# Fitting an antibody to dihydroneopterin aldolase

A tyrosine stands on a strand of the target, with a phenylalanine on either side, one on a strand and one in a loop. This aromatic patch, together with nearby helices, forms our site on 7,8-dihydroneopterin aldolase from Bacteroidota. The binder is an antibody Fv.

Target sequence: MENRITINDIRSYAFHGCMAEEEKTGAFFRTDVEMETDFRQAAENDDISGTVNYAAVYGIVQAEMKIRSRLIENVAYRIFVSIKKTFPQIKHLRIRVAKLNPPMDGNVGSAAVEIND

Starting antibody: VH: QVQLQQPGAELVQPGTSVRLSCKASGYTITEYEMHWVKQRPGQGLEWIGEIYPLYDYTNYNEKFKTKATLTVDKSSSTAYMQLSSLTSEDSAVYYCTRFIFEQLSFDYWGQGTLVTVSA VL: DIQMTQSPASLSASVGETVTITCRASGNIRGRVAWYQQKQGKSPQLLVYNTNKLADGVPSRFSGSESGTQYSLKINSLQPEDFGSYYCQHFSGGELTFGSGTKLELK

Modelled complex:
Amino acid sequence: MENRITINDIRSYAFHGCMAEEEKTGAFFRTDVEMETDFRQAAENDDISGTVNYAAVYGIVQAEMKIRSRLIENVAYRIFVSIKKTFPQIKHLRIRVAKLNPPMDGNVGSAAVEIND
Amino acid sequence: QVQLQQPGAELVQPGTSVRLSCKASGYTITEYEMHWVKQRPGQGLEWIGEIYPLYDYTNYNEKFKTKATLTVDKSSSTAYMQLSSLTSEDSAVYYCTRFIFEQLSFDYWGQGTLVTVSA
Amino acid sequence: DIQMTQSPASLSASVGETVTITCRASGNIRGRVAWYQQKQGKSPQLLVYNTNKLADGVPSRFSGSESGTQYSLKINSLQPEDFGSYYCQHFSGGELTFGSGTKLELK
């Protein structure tokens, strides 16, 4: 049985990127988190201790996004490690971080990194 | 139409706590961050902190971490800020305001609650 | 920690004049800036967001701009309703800071 918790569309404004102008000019980012965990006991007993606190996951993502990285891969990796460390009960974790082209006058889509275990 | 309704004034005694309300109407309170701002008489605006009701996430200005506690009652669409251990330094107008992430700004403000801490 | 230095602290001007209010962010980070107008005894109202975009219903005589870490609000041809206080607000990676304010008074 596959038991998943998903937290989608976590929005951040941050300064990740290799280019000098990216270090100075921020961009909009989207992070999506998917966690496989066995929360059957928590669901049956209405017990928060047996599941993952999604408010805590949201806070981890925002905290790591505040630390500038040259590579989107690096921030995605830091988020991945921090969540796995905080919630060792997670069997499988998927992290997707997308850099959006946020300037109102730009027409470029997004670049994304995904980390799975 | 979006409205953020705050009571006009609160008169309180030093050393007590007060809970300020901000009732949201015209939008779904869980879709936007709610922020709180302090303004002492004749002075500028000071950011207190934020709550994102969708995730029960709060984040505070370090200056206010032990002073303010932000909550939301989703069923009544009402945000609250509790101020503890009141002193004369807490006498101010307190605003709730809605944050628009795509605009990185506050598009709607409550009318403000004047808190007066008097002996 | 980003500090916003807003200048001037006060400004006297006549109806019909053009004025400029500035904010400078400390450090080397160019976040996004919003500008607010606050009339005596009222709550702030959004004028400009994302540094140079006018909020709905704001007259085109208002404009926002940036140069490096300096941000400006320009008000062309002042009207009687434009007198009051103005605040910049800087947002940078989850940190939000208001400028100290500018009081715009009728000369």
């Amino acid at each position: 049985m596959e038991n998943r918790i998903t937290i989608n569309d976590i929005r951040s404004y941050a300064f990740h990127g290799c280019m000098a102008e990216e270090e100075k000019t921020g961009a909009f980012f989207r992070t999506d988190v998917e966690m496989e965990t066995d929360f059957r006991q928590a669901a049956e007993n209405d017990d928060i201790s047996g599941t993952v606190n999604y408010a805590a996951v949201y806070g981890i993502v925002q905290a790591e996004m505040k630390i500038r990285s040259r590579l989107i891969e690096n921030v995605a990796y830091r988020i991945f490690v921090s969540i796995k460390k905080t919630f060792p009960q997670i069997k499988h974790l998927r992290i997707r971080v997308a850099k959006l082209n946020p300037p109102m006058d730009g027409n470029v889509g997004s670049a994304a990194v995904e980390i799975n275990d | 139409q979006v409205q953020l309704q705050q009571p006009g004034a609160e008169l309180v005694q030093p050393g007590t706590s007060v809970r300020l309300s901000c009732k949201a109407s015209g939008y779904t309170i869980t879709e936007y961050e709610m922020h709180w701002v302090k303004q002492r008489p004749g002075q500028g605006l000071e950011w207190i902190g934020e709550i994102y009701p969708l995730y029960d996430y709060t984040n505070y200005n370090e200056k206010f971490k032990t002073k303010a506690t932000l909550t939301v009652d989703k069923s009544s669409s009402t945000a609250y800020m509790q101020l503890s251990s009141l002193t004369s330094e807490d006498s101010a107008v307190y605003y709730c305001t809605r944050f628009i992430f795509e605009q990185l700004s506050f598009d709607y403000w409550g009318q403000g609650t004047l808190v007066t801490v008097s002996a | 920690d980003i500090q916003m230095t807003q200048s001037p602290a006060s400004l006297s001007a006549s109806v019909g004049e053009t004025v400029t209010i500035t904010c400078r962010a400390s450090g080397n980070i160019r976040g996004r800036v919003a500008w607010y107008q606050q009339k005596q005894g009222k709550s702030p109202q959004l004028l400009v967001y994302n540094t140079n975009k006018l909020a709905d219903g704001v007259p085109s005589r208002f404009s926002g701009s940036e140069s490096g870490t300096q941000y400006s609000l320009k008000i062309n041809s002042l009207q009687p309703e434009d007198f009051g206080s103005y605040y910049c607000q800087h947002f940078s990676g989850g940190e939000l800071t208001f400028g100290s304010g500018t009081k715009l008074e009728l000369k």

All structures and binding effects here come from computation, and none has been measured. Numbering is sequential along each chain. Antibody residues are labelled heavy-chain or light-chain, and unlabelled contact partners belong to the target. Each mutant is made from, and compared with, the parent: the best design up to that point.

## 1. Heavy-chain Leu104Ser / light-chain Gly93Asp

Heavy-chain Leu104, in CDR-H3, rests against the target's Tyr13 and Phe28. Light-chain Gly93, in CDR-L3, only grazes Tyr13, Phe15 and Lys66.

The mutant is predicted to bind far worse and is dropped. The model cannot place it reliably, so there are no new contacts to read. Serine may leave the aromatic rings uncovered, or aspartate may crowd them with a charge.

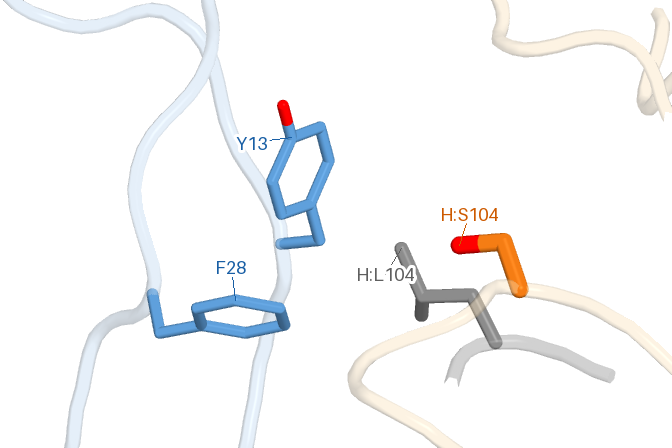
Heavy-chain Leu104Ser beside Tyr13 and Phe28, with the old side chain gray, the new one orange and target residues blue. The close-ups each come from a single predicted structure, whose polar contacts are dashed; the text goes by what most predictions agree on, which may be fewer bonds.

## 2. Heavy-chain Glu102Asp/Leu104Phe / light-chain Gly94Glu

In CDR-H3, heavy-chain Glu102 forms a salt bridge with the target's Arg11, and heavy-chain Leu104 covers Tyr13 and Phe28. Light-chain Gly94, in CDR-L3, brushes Lys66.

The modelled interaction gets much weaker, and the parent stays. No dependable pose emerges. Aspartate may fall short of Arg11, or phenylalanine may be too bulky, but we cannot separate the three swaps.

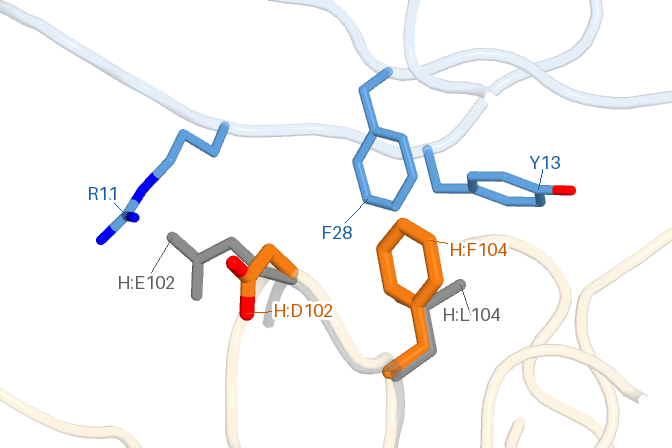
Heavy-chain Leu104Phe/Glu102Asp, laid onto the parent's pose, with Arg11, Tyr13 and Phe28.

## 3. Light-chain Arg30Lys

Light-chain Arg30, in CDR-L1, leans on the target's Lys24, and their backbones share a hydrogen bond.

The swap is predicted to be tolerated, without gain, and is not kept. Lysine loses the packing but retains the backbone bond, which probably matters more and needs no particular side chain.

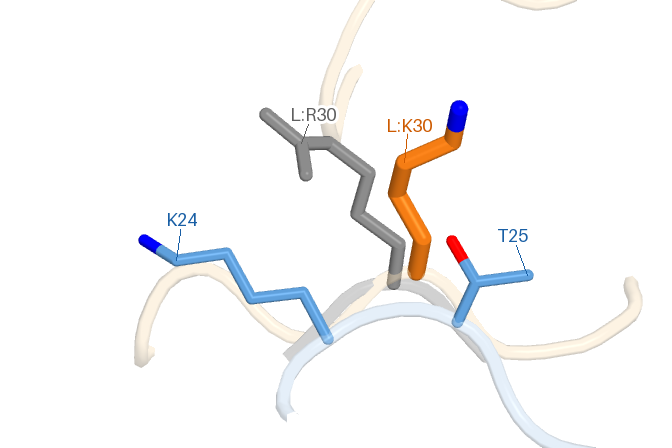
Light-chain Arg30Lys near Lys24 and Thr25.

## 4. Heavy-chain Tyr52Gly

Heavy-chain Tyr52, in CDR-H2, lies against Tyr58 on a target helix.

By the model, this mutant is far less likely to bind, so it is discarded. Its position on the target is uncertain. Glycine presumably leaves a gap beside Tyr58 and may also loosen the loop.

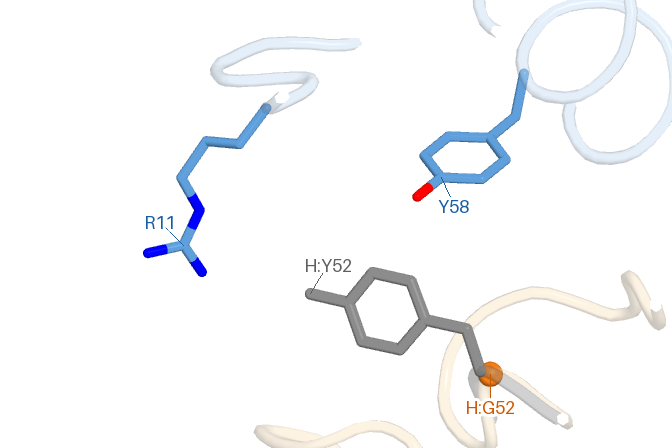
Heavy-chain Tyr52Gly, laid onto the parent's pose, with Arg11 and Tyr58.

## 5. Light-chain Ile29Arg/Gly31Asn

Both positions lie in CDR-L1. Light-chain Ile29 contacts the target's Phe15, while light-chain Gly31 skims Tyr13 and Phe15.

The pair is predicted to bind better and becomes the parent. The new arginine still lies against Phe15, as its long hydrocarbon stem allows. The asparagine makes no consistent contact, and light-chain Arg30 loses its packing with Lys24. These contacts do not explain the gain.

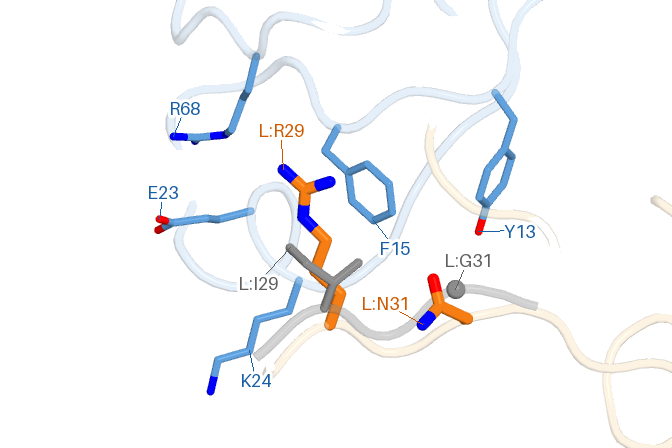
Light-chain Ile29Arg/Gly31Asn with Tyr13, Phe15, Glu23, Lys24 and Arg68.

## 6. Heavy-chain Asp56Ile

Heavy-chain Asp56, in CDR-H2, makes only glancing contact with the target's Ala55.

Predicted binding is essentially unchanged, and we keep the parent. Isoleucine is just as peripheral. A hydrophobic group probably earns little unless it has a surface to bury against.

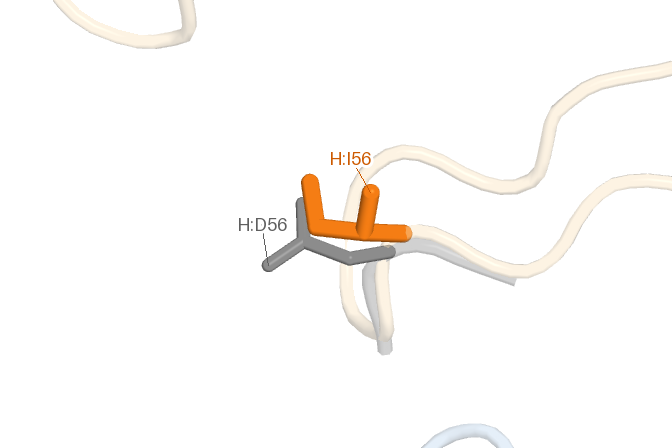
Heavy-chain Asp56Ile, with no target residue close enough to draw.

## 7. Heavy-chain Tyr55His

Heavy-chain Tyr55, in CDR-H2, contacts the target's Ile7 and Tyr58 and hydrogen-bonds to the backbone of Asn8.

This swap is predicted to destabilize the complex and is set aside. Histidine keeps Tyr58 but loses Ile7 and Asn8. Its smaller ring seems unable to span the distance from helix to strand.

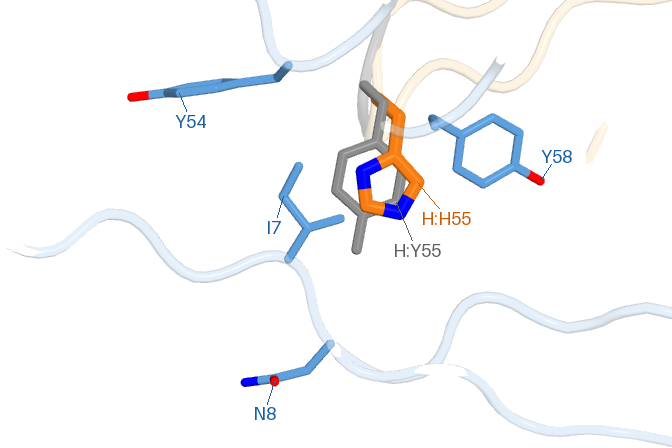
Heavy-chain Tyr55His among Ile7, Asn8, Tyr54 and Tyr58.

## 8. Heavy-chain Tyr55Gly / light-chain Arg29Gln/Gly94Pro

Heavy-chain Tyr55 reaches the target's Ile7, Asn8 and Tyr58. Light-chain Arg29 lies against Phe15, and light-chain Gly94 sits at the fringe of Lys66.

The combination is predicted to be severely damaging and goes no further. The model finds no trustworthy arrangement. Since even histidine falls short at heavy-chain position 55, removing the ring is a plausible cause, though the light-chain swaps may contribute.

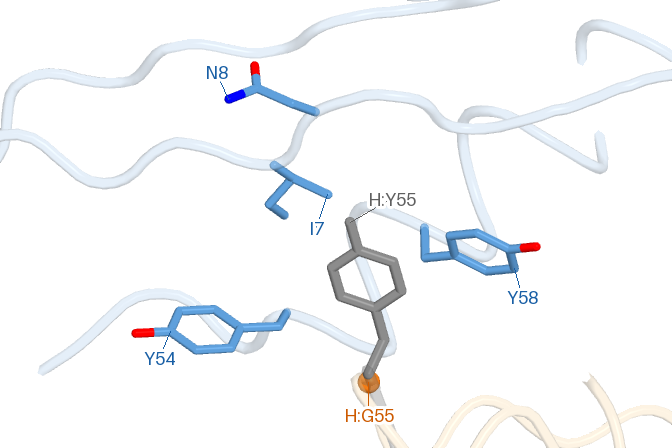
Heavy-chain Tyr55Gly, laid onto the parent's pose, with Ile7, Asn8, Tyr54 and Tyr58.

## 9. Heavy-chain Tyr52Leu

We return to heavy-chain Tyr52 and its contact with the target's Tyr58.

The modelled interaction holds about level, and the parent is retained. Leucine also nestles against Tyr58, while heavy-chain Tyr55 picks up Tyr54. Set beside the glycine mutant, this suggests that the position needs a side chain that reaches Tyr58, aromatic or not.

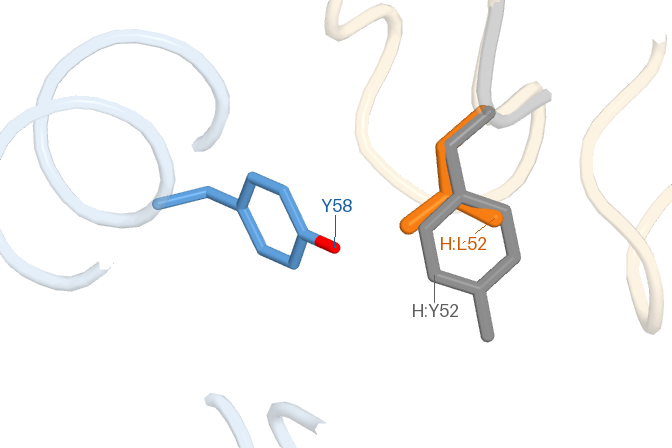
Heavy-chain Tyr52Leu against Tyr58.

## 10. Heavy-chain Phe101Leu

Heavy-chain Phe101, in CDR-H3, spreads across the target's Arg11, Ser12, Tyr13 and Phe28.

The mutant is predicted to bind much worse and is rejected. It has no reliable pose. Leucine preserves the hydrophobic character, so the likely deficit is shape: a broad, flat ring can cover strand surface that a smaller, branched side chain cannot.

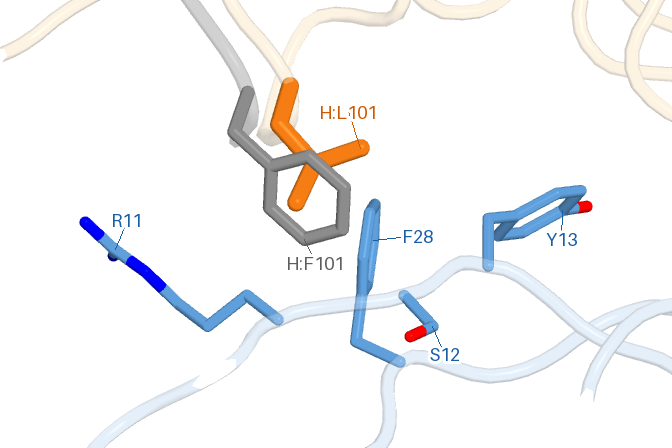
Heavy-chain Phe101Leu with Arg11, Ser12, Tyr13 and Phe28.

## 11. Heavy-chain Asp56Ser / light-chain Asn28Ser

Heavy-chain Asp56 grazes the target's Ala55, and light-chain Asn28, in CDR-L1, grazes Lys24.

By the model, binding is about as likely as before, and neither swap is adopted. Both serines stay on the margin. Heavy-chain position 56 has now accepted acidic, hydrophobic and small polar residues, as we would expect at an exposed rim.

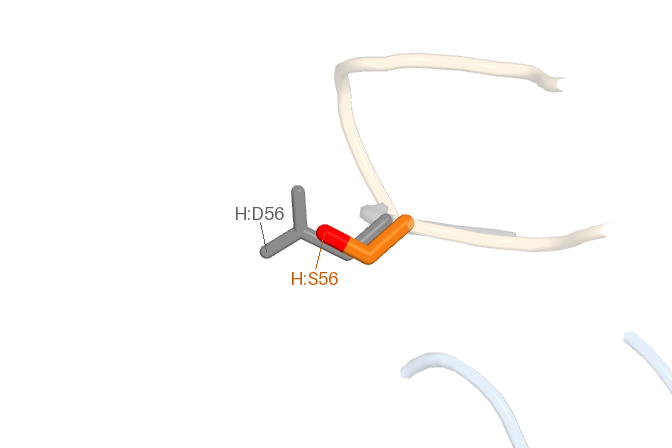
Heavy-chain Asp56Ser, with no target residue near enough to show.

## 12. Heavy-chain Tyr52Glu / light-chain Arg32Pro/Ser92Asp

Heavy-chain Tyr52 rests on the target's Tyr58. Light-chain Arg32, in CDR-L1, lies against Tyr13 and hydrogen-bonds to it. Light-chain Ser92, in CDR-L3, hardly reaches Phe15.

Together the swaps are predicted to stabilize the complex, and all three are carried forward. The glutamate keeps the Tyr58 packing and adds a hydrogen bond, for which a carboxylate and a tyrosine hydroxyl are well matched. The aspartate settles against Phe15, while the proline largely gives up Tyr13.

The neighbours adjust too. Heavy-chain Tyr57 gains contact with Gln62 and a hydrogen bond to Lys66, and heavy-chain Tyr55 gains Tyr54 but loses its Asn8 bond. The benefit may come from this wider reseating, and no single swap can claim it.

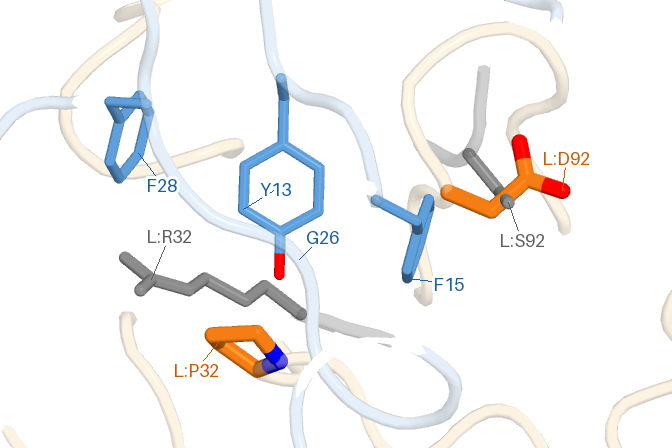
Light-chain Arg32Pro/Ser92Asp with Tyr13, Phe15, Gly26 and Phe28.

## 13. Light-chain Arg30Lys/Asp92Ser

Light-chain Arg30 now makes backbone hydrogen bonds with the target's Lys24 and Thr25, and light-chain Asp92 contacts Phe15.

The modelled interaction gets weaker, so the parent stands. Lysine keeps only the Lys24 bond, and serine has no lasting contact. Light-chain Pro32 and Phe91 close in on Tyr13, but hydrogen bonds vanish from heavy-chain Tyr57 to Lys66, light-chain Arg29 to the Glu23 backbone, and light-chain Asn31 to Tyr13. Light-chain Arg30Lys alone was neutral earlier, which points toward losing the aspartate as the cause, although the parent has since changed.

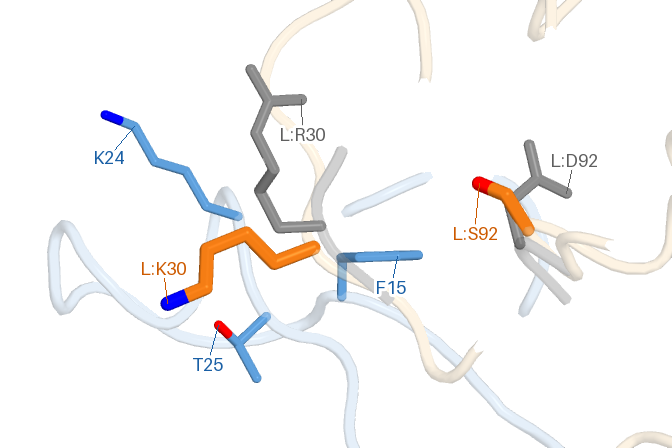
Light-chain Arg30Lys/Asp92Ser with Phe15, Lys24 and Thr25.

## 14. Heavy-chain Tyr57Ser

Heavy-chain Tyr57, in CDR-H2, runs along the target helix over Tyr58, Gly59 and Gln62 and hydrogen-bonds to Lys66.

Serine is predicted to bind worse and is not kept. It touches only Tyr58, apparently too short to follow the helix. Heavy-chain Tyr55 regains its Asn8 bond, but hydrogen bonds are lost from heavy-chain Glu52 to Tyr58, light-chain Arg29 to Glu23, and light-chain Arg30 to Thr25. The ring may therefore help position the whole antibody.

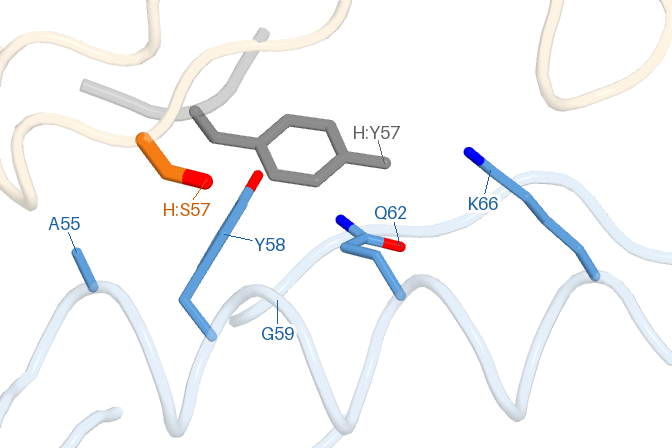
Heavy-chain Tyr57Ser beside Ala55, Tyr58, Gly59, Gln62 and Lys66.

## 15. Heavy-chain Phe101Gly / light-chain Pro32Gly/Phe91Ser

Heavy-chain Phe101 covers the target's Arg11, Ser12, Tyr13 and Phe28. Light-chain Pro32 and Phe91, the latter in CDR-L3, touch Tyr13 only lightly.

This mutant is much less likely to bind, by the model, and is abandoned. No convincing pose is found. All three swaps remove bulk around Tyr13. Given the leucine result, losing the heavy-chain ring could be enough by itself.

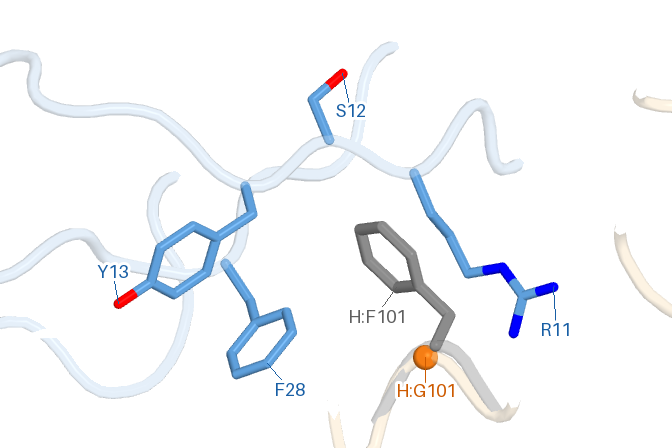
Heavy-chain Phe101Gly, laid onto the parent's pose, with Arg11, Ser12, Tyr13 and Phe28.

## 16. Light-chain Gly94Asp

Light-chain Gly94 has only a faint contact with the target's Lys66.

The swap is predicted to be advantageous, giving a new parent. Aspartate lies against Lys66 and forms a salt bridge with it, the likely source of the gain. Glutamate here was part of a poorly scoring triple mutant, but its companion swaps may have hidden any benefit of the charge.

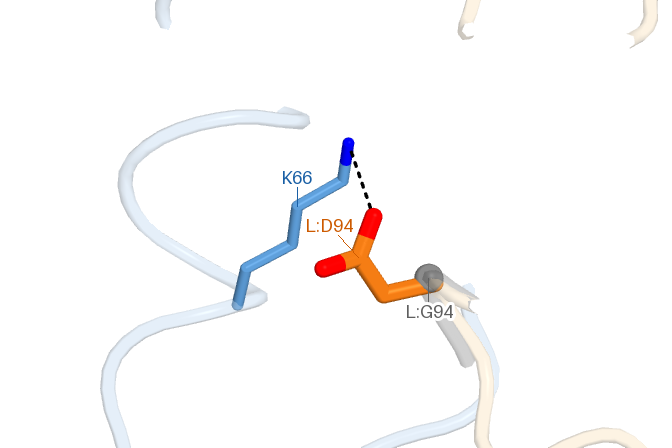
Light-chain Gly94Asp next to Lys66.

## 17. Light-chain Pro32Leu/Asp94Thr

Light-chain Pro32 skims the target's Tyr13, and light-chain Asp94 holds the salt bridge with Lys66.

The pair is predicted to destabilize the complex, and the parent remains. Leucine gains packing with Tyr13, and threonine still touches Lys66 but cannot pair with its charge. Light-chain Arg30 is no longer close to the like charge of Lys24, yet it loses its Thr25 bond, and light-chain Asn31 loses its bond to Tyr13. The missing salt bridge is a likely cost, though leucine may also disturb CDR-L1.

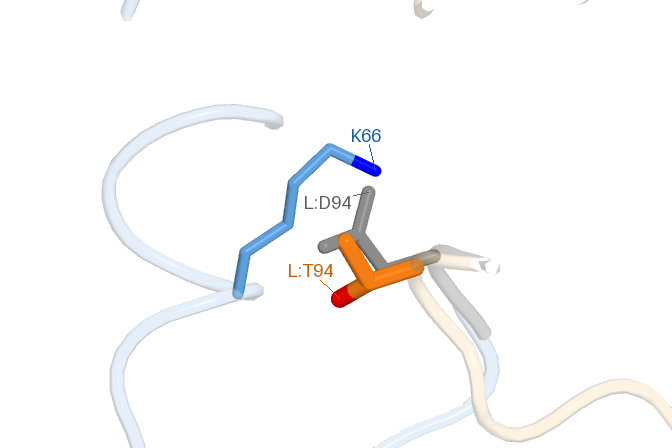
Light-chain Asp94Thr next to Lys66.

## What the target wants

The best design is mutant 16, which carries heavy-chain Tyr52Glu and light-chain Ile29Arg/Gly31Asn/Arg32Pro/Ser92Asp/Gly94Asp. It is predicted to bind far better than the starting antibody, with a confidently modelled interface.

Final antibody: VH: QVQLQQPGAELVQPGTSVRLSCKASGYTITEYEMHWVKQRPGQGLEWIGEIEPLYDYTNYNEKFKTKATLTVDKSSSTAYMQLSSLTSEDSAVYYCTRFIFEQLSFDYWGQGTLVTVSA VL: DIQMTQSPASLSASVGETVTITCRASGNRRNPVAWYQQKQGKSPQLLVYNTNKLADGVPSRFSGSESGTQYSLKINSLQPEDFGSYYCQHFDGDELTFGSGTKLELK

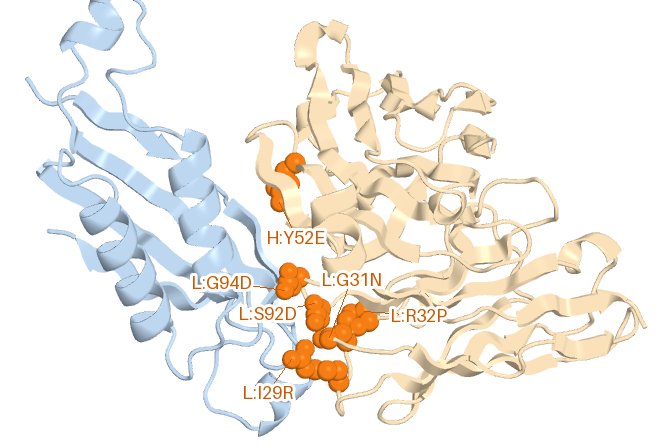
The final complex, with the target pale blue, the antibody pale orange and side chains that differ from the start as orange spheres.

Over the target's strands, the predictions favor an aromatic ring at heavy-chain position 101, covering Tyr13, Phe28 and their neighbours. Heavy-chain Leu104 adds hydrophobic cover and heavy-chain Glu102 pairs with Arg11. Both are best left alone, although neither was changed in isolation.

Along the helix, the predictions favor tyrosines at heavy-chain positions 55 and 57 and a side chain that reaches Tyr58 from position 52, where tyrosine, leucine and glutamate all serve. The target's Lys66 invites an aspartate at light-chain position 94.

Around Phe15 and the stretch from Lys24 to Gly26, the favored arrangement mixes packing with hydrogen bonds. Light-chain Arg29 and Asp92 lie against Phe15, light-chain Arg30 bonds to Lys24 and Thr25, and light-chain Asn31 bonds to Tyr13 and the Gly26 backbone.

The predictions argue against shrinking the heavy-chain aromatics at 55, 57 and 101, emptying heavy-chain position 52, or trading polar contacts for extra packing on Tyr13. Swaps at the rim, such as heavy-chain position 56, are expected to change little.